# Antibody Fv edits against a tail assembly chaperone

Target, tail assembly chaperone (possibly one domain): MAIAINLDDLRKKHPVAKTEFVLDGITFKVPAKLPMFVALKMGDEDALQDGLREWLGADQYELFSASDISTDEFQALFEALYGAGAGESVPSVS

Starting heavy (HC) and light (LC) chains, each numbered sequentially: VH: EVQLVESGGGLVQPGGSLRLSCAASGFTVSDYLIHWVRQSPGKGLEWVARIADKTDVKRYADSVKGRFTISADTSKNTAYLQMNSLRAEDTAIYYCSRPSEDTDLYMAYWGQGTLVTVSS VL: DIQMTQSPILLSASVGDRVTITCRASQDSSGVVAWYQQRTNGSPRLLIYSASTLQSGVPSRFSGSRSGTDFTLTISSLQPEDEADYYCQQFGPKTTTFGAGTKVEIK

A model of the two together, with the target as the first chain:
């Protein structure tokens, strides 16, 4: 018999935490671990904007989208937040 | 308890200088954006400047660029507004403010203000 | 920079009335808007952030909404303690801009 994995129990042991980054002196707060379906949307050109909005939330997305961040800077930021493996799901150019 | 206390207001002649202080307690001044906002007698609020001290990012309203300098000193837990080349239209109550713990995007805590009068 | 055009400048109403204050942003996409109350001789107090989210401790008779570049503060049933000046505020990456303010008076 296979033993079922209970995600509710796993989530109690690993609560969702926040991390942050700073752009233009403004602190942005994002999940400490990248949600799987956000990462999938960020790897899909047709869903990238939706993925960024879910990642940042509406208010932070408005400020972030008004910034002049380059694709190289964004890739470096994402690697710093989530590690080199996270970049595999995000296009190398915006 | 989070508190902001402004001081250093007073009467000054046109062309003069004045330094305002925003003494912080209950938090470290370098951990948050600090704003200066002013209000002329009987008029509305006007944003003046902000500082993110950890990254040394400063922003100013066009009306004060080149005349005002915002700064912070973590050892005194105080933000400052250096006002040079003062004009009559700079007469106002000056408030400092800071965002909530949750987001930088709005001003949740305010001081009581300090009056600056620029008059001959 | 984004200009916030606030109206009306003066609003006179009775206790229990529904009152509405509007701010218009000069550019599309300005969604980072807050509303502040300032009573006579008081400091500003945050009421609404993110256009429509109530700050903790603010009575539920206050609400905010957005339609395009128009932002609205509503008091569903005006109370005597709501007599104050009200300001909208836009937060941007370079600057912050307040509306000119609305004075709410009780008849």
């Amino acid at each position: 018999m296979a033993i079922a994995i209970n995600l509710d129990d796993l989530r109690k042991k690993h609560p969702v935490a926040k991390t942050e980054f700073v752009l233009d002196g403004i602190t942005f707060k994002v999940p400490a671990k990248l949600p799987m379906f956000v990462a999938l949307k960020m790897g899909d050109e047709d869903a990238l904007q939706d993925g960024l909005r879910e990642w940042l939330g509406a208010d932070q997305y408005e400020l972030f989208s008004a910034s002049d961040i380059s694709t190289d800077e964004f890739q470096a930021l994402f690697e710093a937040l989530y590690g080199a493996g996270a970049g595999e799901s995000v296009p190398s150019v915006s | 308890e989070v508190q902001l206390v402004e001081s250093g207001g007073g009467l000054v002649q046109p062309g003069g200088s004045l330094r305002l202080s925003c003494a912080a307690s209950g938090f470290t001044v370098s951990d948050y954006l600090i704003h200066w906002v002013r209000q002329s007698p009987g008029k509305g609020l006007e944003w003046v400047a902000r500082i993110a001290d950890k990254t040394d990012v400063k922003r100013y309203a066009d009306s004060v660029k080149g005349r005002f300098t915002i700064s912070a000193d973590t050892s005194k837990n105080t933000a400052y507004l250096q006002m040079n080349s003062l004009r009559a239209e700079d007469t106002a109550i000056y408030y400092c403010s800071r965002p909530s713990e949750d987001t930088d995007l709005y001003m949740a805590y305010w001081g009581q203000g300090t009056l600056v009068t620029v008059s001959s | 920079d984004i200009q916030m055009t606030q109206s009306p400048i003066l609003l006179s109403a009775s206790v229990g009335d529904r009152v509405t204050i509007t701010c218009r942003a000069s550019q599309d996409s300005s969604g980072v808007v807050a509303w502040y109350q300032q009573r006579t001789n008081g400091s500003p107090r945050l009421l609404i952030y993110s256009a429509s989210t109530l700050q903790s401790g603010v009575p539920s008779r206050f609400s905010g909404s957005r339609s395009g570049t128009d932002f609205t503060l509503t008091i569903s049933s005006l109370q005597p303690e709501d007599e104050a000046d009200y300001y909208c505020q836009q937060f941007g990456p370079k600057t912050t801009t307040f509306g000119a303010g609305t004075k709410v008076e009780i008849k």

All structures and binding effects here are computed, not measured.

## Step 1: HC threonine 55 to isoleucine, LC glycine 92 to aspartate

The pair ranks worse than the starting design. Previously, HC Thr55 in CDR-H2 rests against target Val22, and LC Gly92 in CDR-L3 grazes target Ile26 and Leu63. A charge may be unwelcome beside those hydrophobic residues, but the variant has no reliable pose to confirm this.

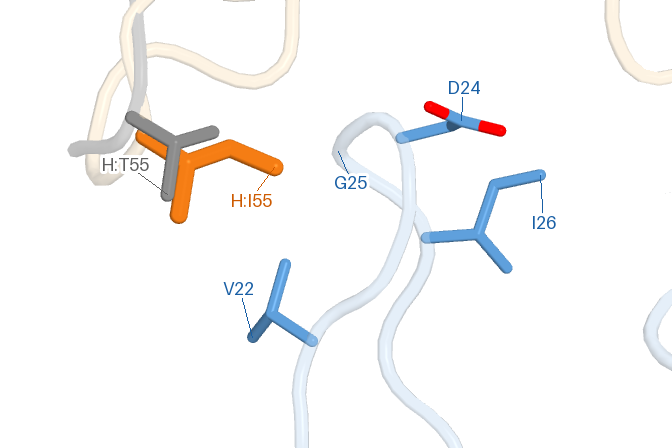
HC threonine 55 to isoleucine, overlaid on the earlier pose near target Val22, with the old side chain gray, the new orange and target residues blue. Only one of the repeated predictions is pictured each time, with dashes for its possible hydrogen bonds; the text counts only contacts that most of the models share.

## Step 2: HC alanine 52 to asparagine, LC proline 93 to leucine

Predicted affinity rises, and this design becomes the incumbent. HC Asn52 keeps alanine's packing against target Gly25 and adds a hydrogen bond to its backbone. LC Leu93 reaches target Asp24, Phe28 and Ser67 as well as proline's partner, Leu63, while LC Lys94 gains a salt bridge to target Asp24. Either the polar bond or the broader packing could be responsible.

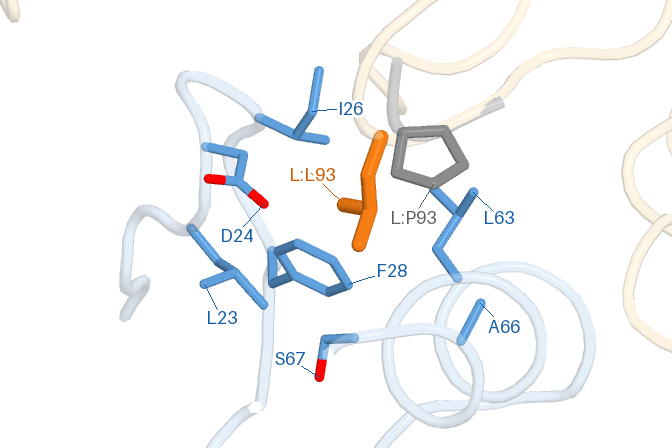
LC proline 93 to leucine, with target Asp24, Phe28, Leu63 and Ser67.

## Step 3: HC leucine 105 to phenylalanine, LC glycine 31 to threonine, LC leucine 93 to proline

This variant is a poorer predicted binder. In the incumbent, HC Leu105 in CDR-H3 lies against target Asp59 and Leu63, and LC Gly31 in CDR-L1 brushes target Asp59 and Glu62. Giving up LC Leu93's wide reach is a plausible cost, though the new pose is too uncertain to tell.

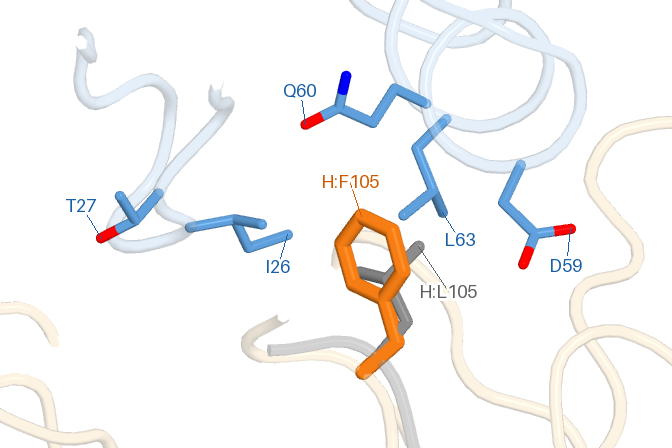
HC leucine 105 to phenylalanine, near target Asp59 and Leu63.

## Step 4: HC aspartate 104 to glutamine, LC phenylalanine 91 to leucine

These edits are expected to hurt. HC Asp104 hydrogen-bonds to the backbone of target Thr27, whereas the longer glutamine lies against target Lys29 instead. LC Phe91 covers target Ile26 and Leu63, but the smaller leucine retains only Leu63. New contacts from HC Arg50 apparently cannot compensate.

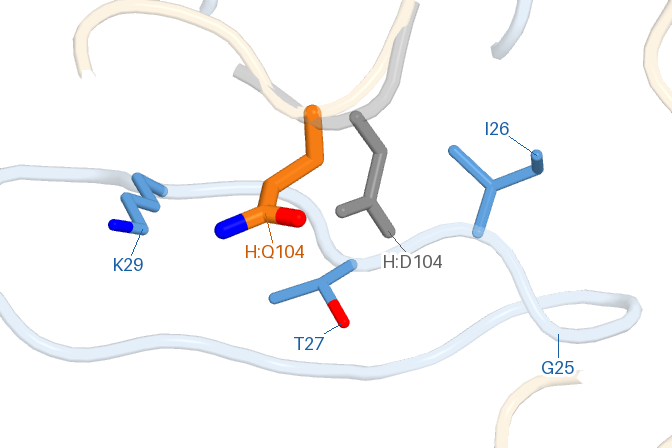
HC aspartate 104 to glutamine, with target Thr27 and Lys29.

## Step 5: HC leucine 33 to tyrosine, HC aspartate 104 to glutamate

Predicted affinity falls sharply. HC Leu33 in CDR-H1 only skims target Gly25 and Ile26, and tyrosine may crowd them. Glutamate preserves HC Asp104's charge but may be too long for the bond to target Thr27. Without a dependable pose, both explanations remain guesses.

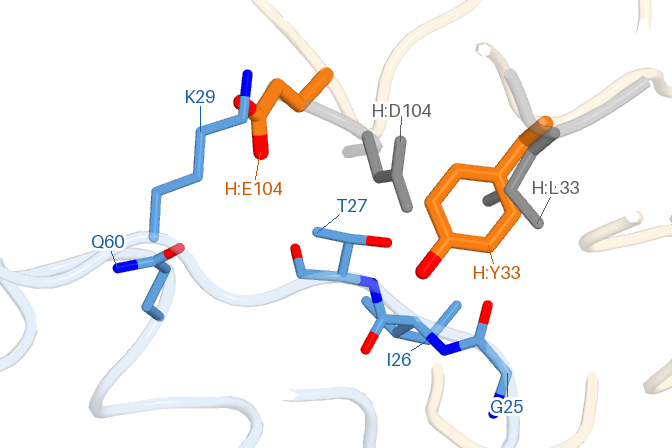
HC leucine 33 to tyrosine and aspartate 104 to glutamate, overlaid on the earlier pose near target Gly25, Ile26 and Thr27.

## Step 6: HC leucine 105 to tryptophan

The ranking is essentially unchanged, so the incumbent stays. Tryptophan keeps leucine's contacts with target Asp59 and Leu63, adds Ile26 and Gln60, and hydrogen-bonds to Asp59. The site evidently has room for a large ring, but the extra contacts bring no predicted gain.

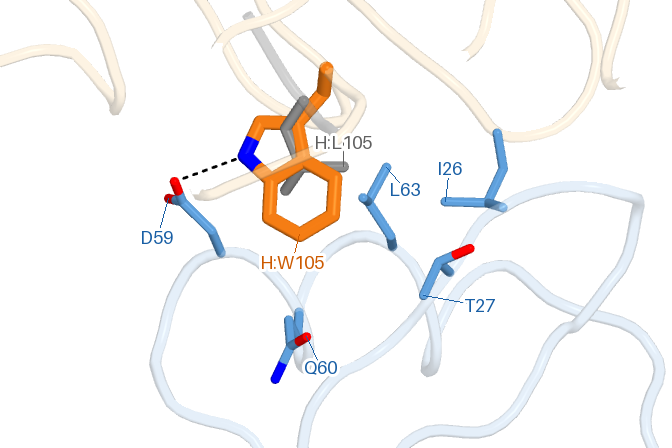
HC leucine 105 to tryptophan, with target Ile26, Asp59, Gln60 and Leu63.

## Step 7: LC glycine 31 to tyrosine

This edit is predicted to boost binding and is carried forward. Like glycine, tyrosine makes only glancing contact, now with target Glu62 and Leu63. Nearby, LC Ser30 gains a backbone hydrogen bond to target Glu62, HC Arg50 meets target Ile26, and LC Leu93 trades target Leu63 for Leu23. The benefit may be indirect, with the loss of a flexible glycine settling CDR-L1.

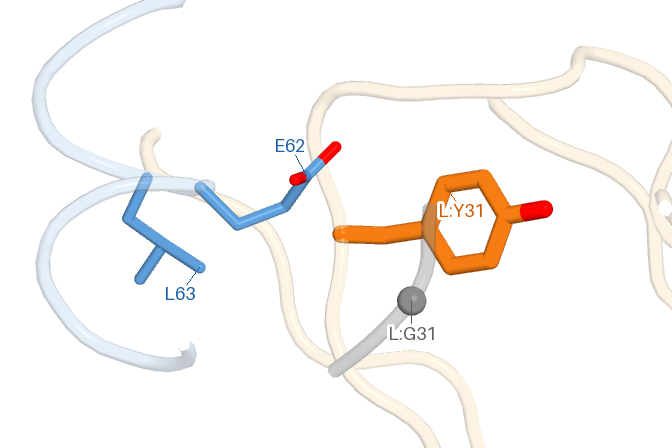
LC glycine 31 to tyrosine near target Glu62 and Leu63, with the old binder overlaid on the new pose.

## Step 8: LC serine 30 to arginine

Predicted affinity holds level, and the edit is set aside. Arginine retains the bond to target Glu62, unsurprisingly for a backbone interaction. Its added packing on the target helix at Ala66 seems to count for little.

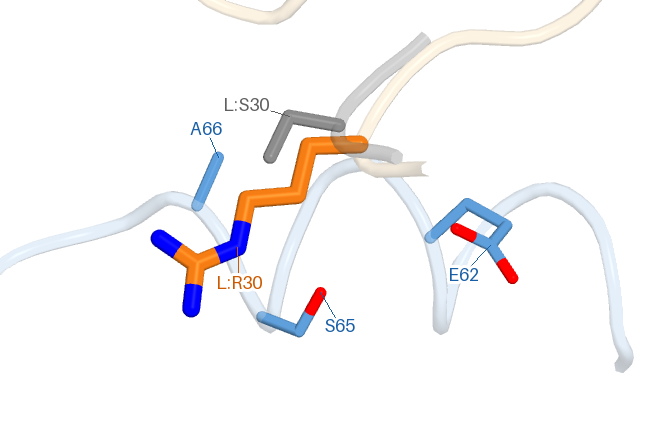
LC serine 30 to arginine, with target Glu62 and Ala66.

## Step 9: HC glutamate 101 to lysine

The charge reversal ranks worse. The backbone hydrogen bond from this CDR-H3 position to target Lys29 survives, but two positive side chains are now neighbors and may repel. LC Leu93 and Lys94 also lose their packing against target Asp24.

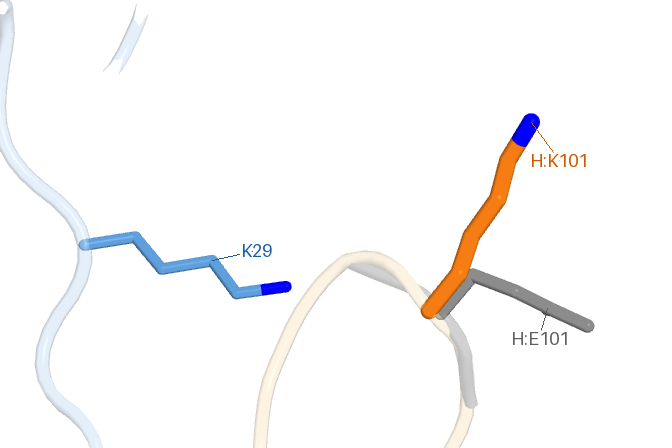
HC glutamate 101 to lysine, beside target Lys29.

## Step 10: HC arginine 59 to proline, LC tyrosine 31 to arginine, LC glycine 92 to tyrosine

The result is a much poorer predicted binder. Proline cannot reproduce HC Arg59's salt bridge to target Asp24. LC Arg31 and Tyr92 remain marginal contacts, near target Glu62 and Leu63 respectively, and LC Ser30 loses its bond to Glu62. The broken salt bridge is a likely contributor, though it is not tested alone.

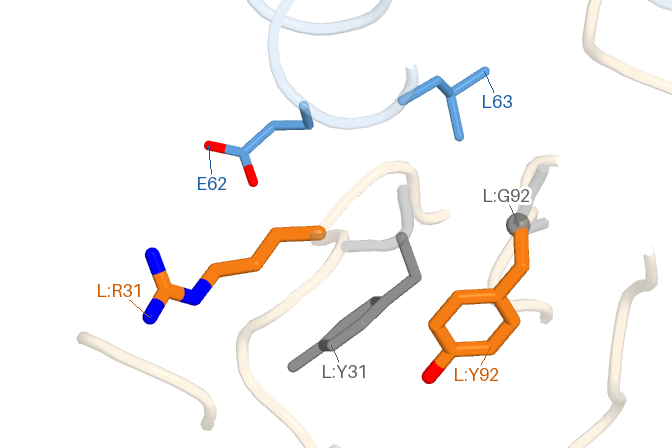
LC tyrosine 31 to arginine and glycine 92 to tyrosine, near target Glu62 and Leu63.

## Step 11: LC serine 50 to aspartate, LC lysine 94 to arginine

Together these are predicted to diminish binding greatly. LC Ser50 in CDR-L2 hydrogen-bonds to target Asp59; aspartate instead puts like charges together, and HC Tyr106 loses its own bond to that residue. LC Arg94, although still positive, fails to keep lysine's salt bridge to target Asp24. Both acidic sites thus appear less well served.

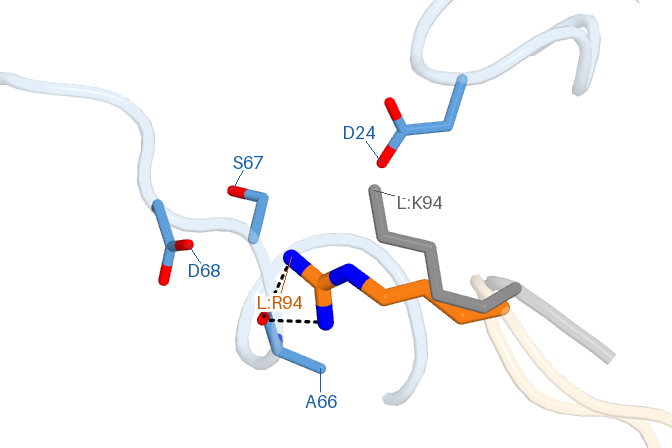
LC lysine 94 to arginine, near target Asp24, Ala66 and Asp68.

## Step 12: HC leucine 105 to tryptophan, LC serine 30 to arginine

Combined, these edits rank about even with the incumbent, which stands. HC Trp105 adds target Ile26, and LC Arg30 adds target Ser65 and Ala66. Meanwhile HC Arg50 leaves target Ile26 and LC Lys94 loses packing on target Asp24, so gains and losses may cancel.

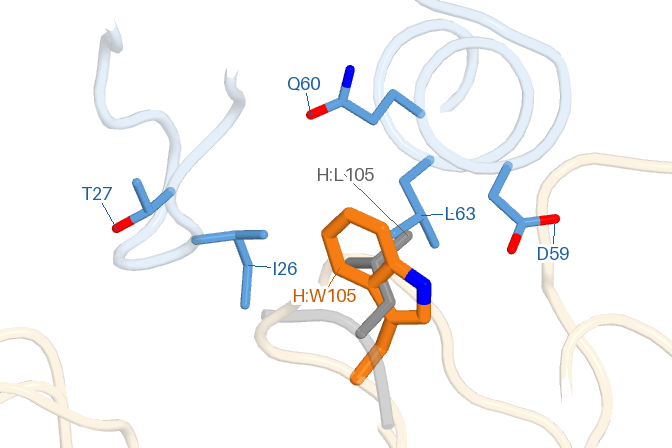
HC leucine 105 to tryptophan, with target Ile26, Asp59, Gln60 and Leu63.

## Step 13: LC tyrosine 31 to phenylalanine, glycine 92 to alanine and leucine 93 to valine

The design ranks far worse. LC Phe31 and Ala92 keep their predecessors' faint contacts. The shorter LC Val93 picks up target Leu63 but loses Leu23, Phe28 and Ser67, and LC Lys94's salt bridge to target Asp24 disappears. This suggests that reach matters at LC 93, although the other edits may contribute.

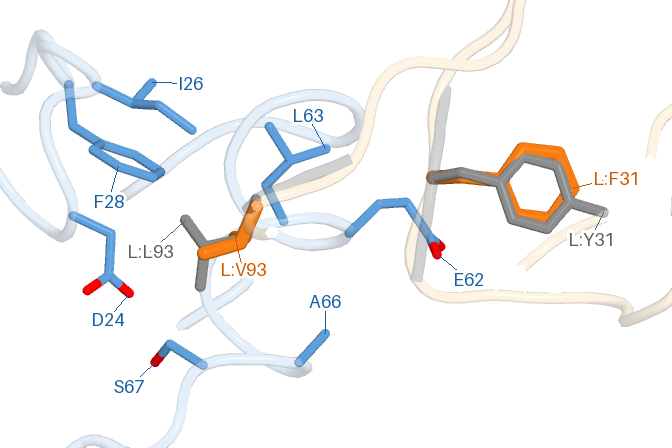
LC leucine 93 to valine and tyrosine 31 to phenylalanine, with target Asp24, Phe28, Glu62 and Leu63.

## Step 14: HC aspartate 102 to glutamate, LC serine 29 to lysine

Predicted affinity hardly moves, and neither edit is kept. Before and after, HC 102 only grazes target Lys29, and LC 29 target Glu62. The charges are complementary but probably too peripheral to matter.

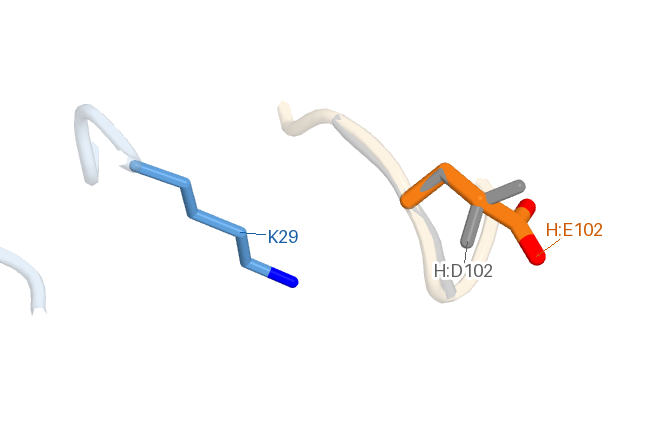
HC aspartate 102 to glutamate, near target Lys29.

## Step 15: HC glutamate 101 to aspartate, HC tyrosine 106 to arginine, LC serine 30 to arginine

This is a better predicted binder and the new incumbent. HC Asp101 preserves the negative charge and the backbone bond to target Lys29. HC Arg106 gives up tyrosine's hydrogen bond to target Asp59 and finds no stable partner. LC Arg30 again adds target Ala66. Since that edit alone is neutral, the HC edits or the combination probably matter, but the contacts do not explain how.

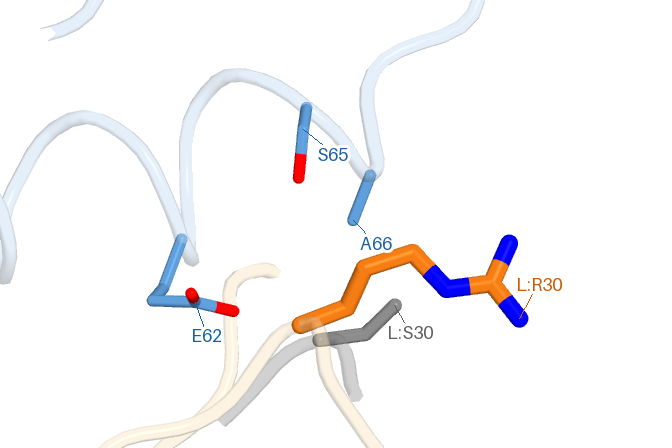
LC serine 30 to arginine, with target Glu62, Ser65 and Ala66.

## Step 16: HC asparagine 52 to leucine, LC glycine 92 to serine

Predicted affinity drops. HC Leu52 packs against target Val22 and Gly25, but lacks the amide that bonds to the Gly25 backbone. LC Ser92 brushes only target Leu63, no longer Ile26. The lost hydrogen bond is a plausible cause, though no variant altering LC Gly92 has fared well either.

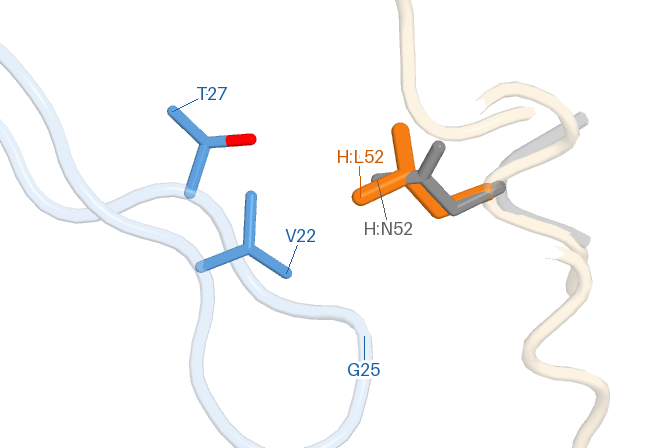
HC asparagine 52 to leucine, with target Val22 and Gly25.

## The resulting design

The step 15 design is the best overall and ranks far better than the start, with moderate confidence in its modelled interface. It carries HC Asn52, Asp101 and Arg106, and LC Arg30, Tyr31 and Leu93.

Final sequences: VH: EVQLVESGGGLVQPGGSLRLSCAASGFTVSDYLIHWVRQSPGKGLEWVARINDKTDVKRYADSVKGRFTISADTSKNTAYLQMNSLRAEDTAIYYCSRPSDDTDLRMAYWGQGTLVTVSS VL: DIQMTQSPILLSASVGDRVTITCRASQDSRYVVAWYQQRTNGSPRLLIYSASTLQSGVPSRFSGSRSGTDFTLTISSLQPEDEADYYCQQFGLKTTTFGAGTKVEIK

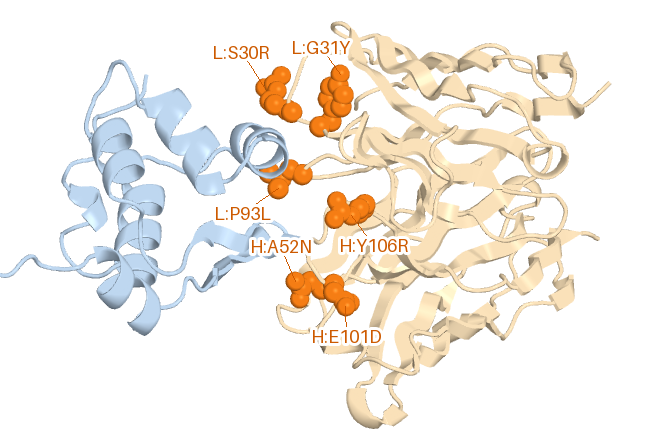
The final complex, with the target pale blue, the binder pale orange and side chains that differ from the start as orange spheres.

## What this target wants

Along target residues 22 to 29, the predictions favor precise polar partners: HC Arg59 and LC Lys94 for the charge of Asp24, HC Asn52 for the Gly25 backbone, HC Asp104 for the Thr27 backbone, and an acidic HC 101 beside Lys29.

They also favor hydrophobic side chains with enough reach: LC Phe91 across target Ile26 and Leu63, LC Leu93 toward target Leu23 and Phe28, and HC Leu105 against the target helix. Along that helix, neutral LC Ser50 suits target Asp59, and tyrosine outranks glycine at LC 31.

The predictions discourage like charges beside target Asp59 or Lys29. Designs that shorten LC 91 or 93, lengthen HC 104 or replace LC Gly92 also rank worse, although these edits always come with others. Extra contact alone, as with HC Trp105, brings no expected benefit.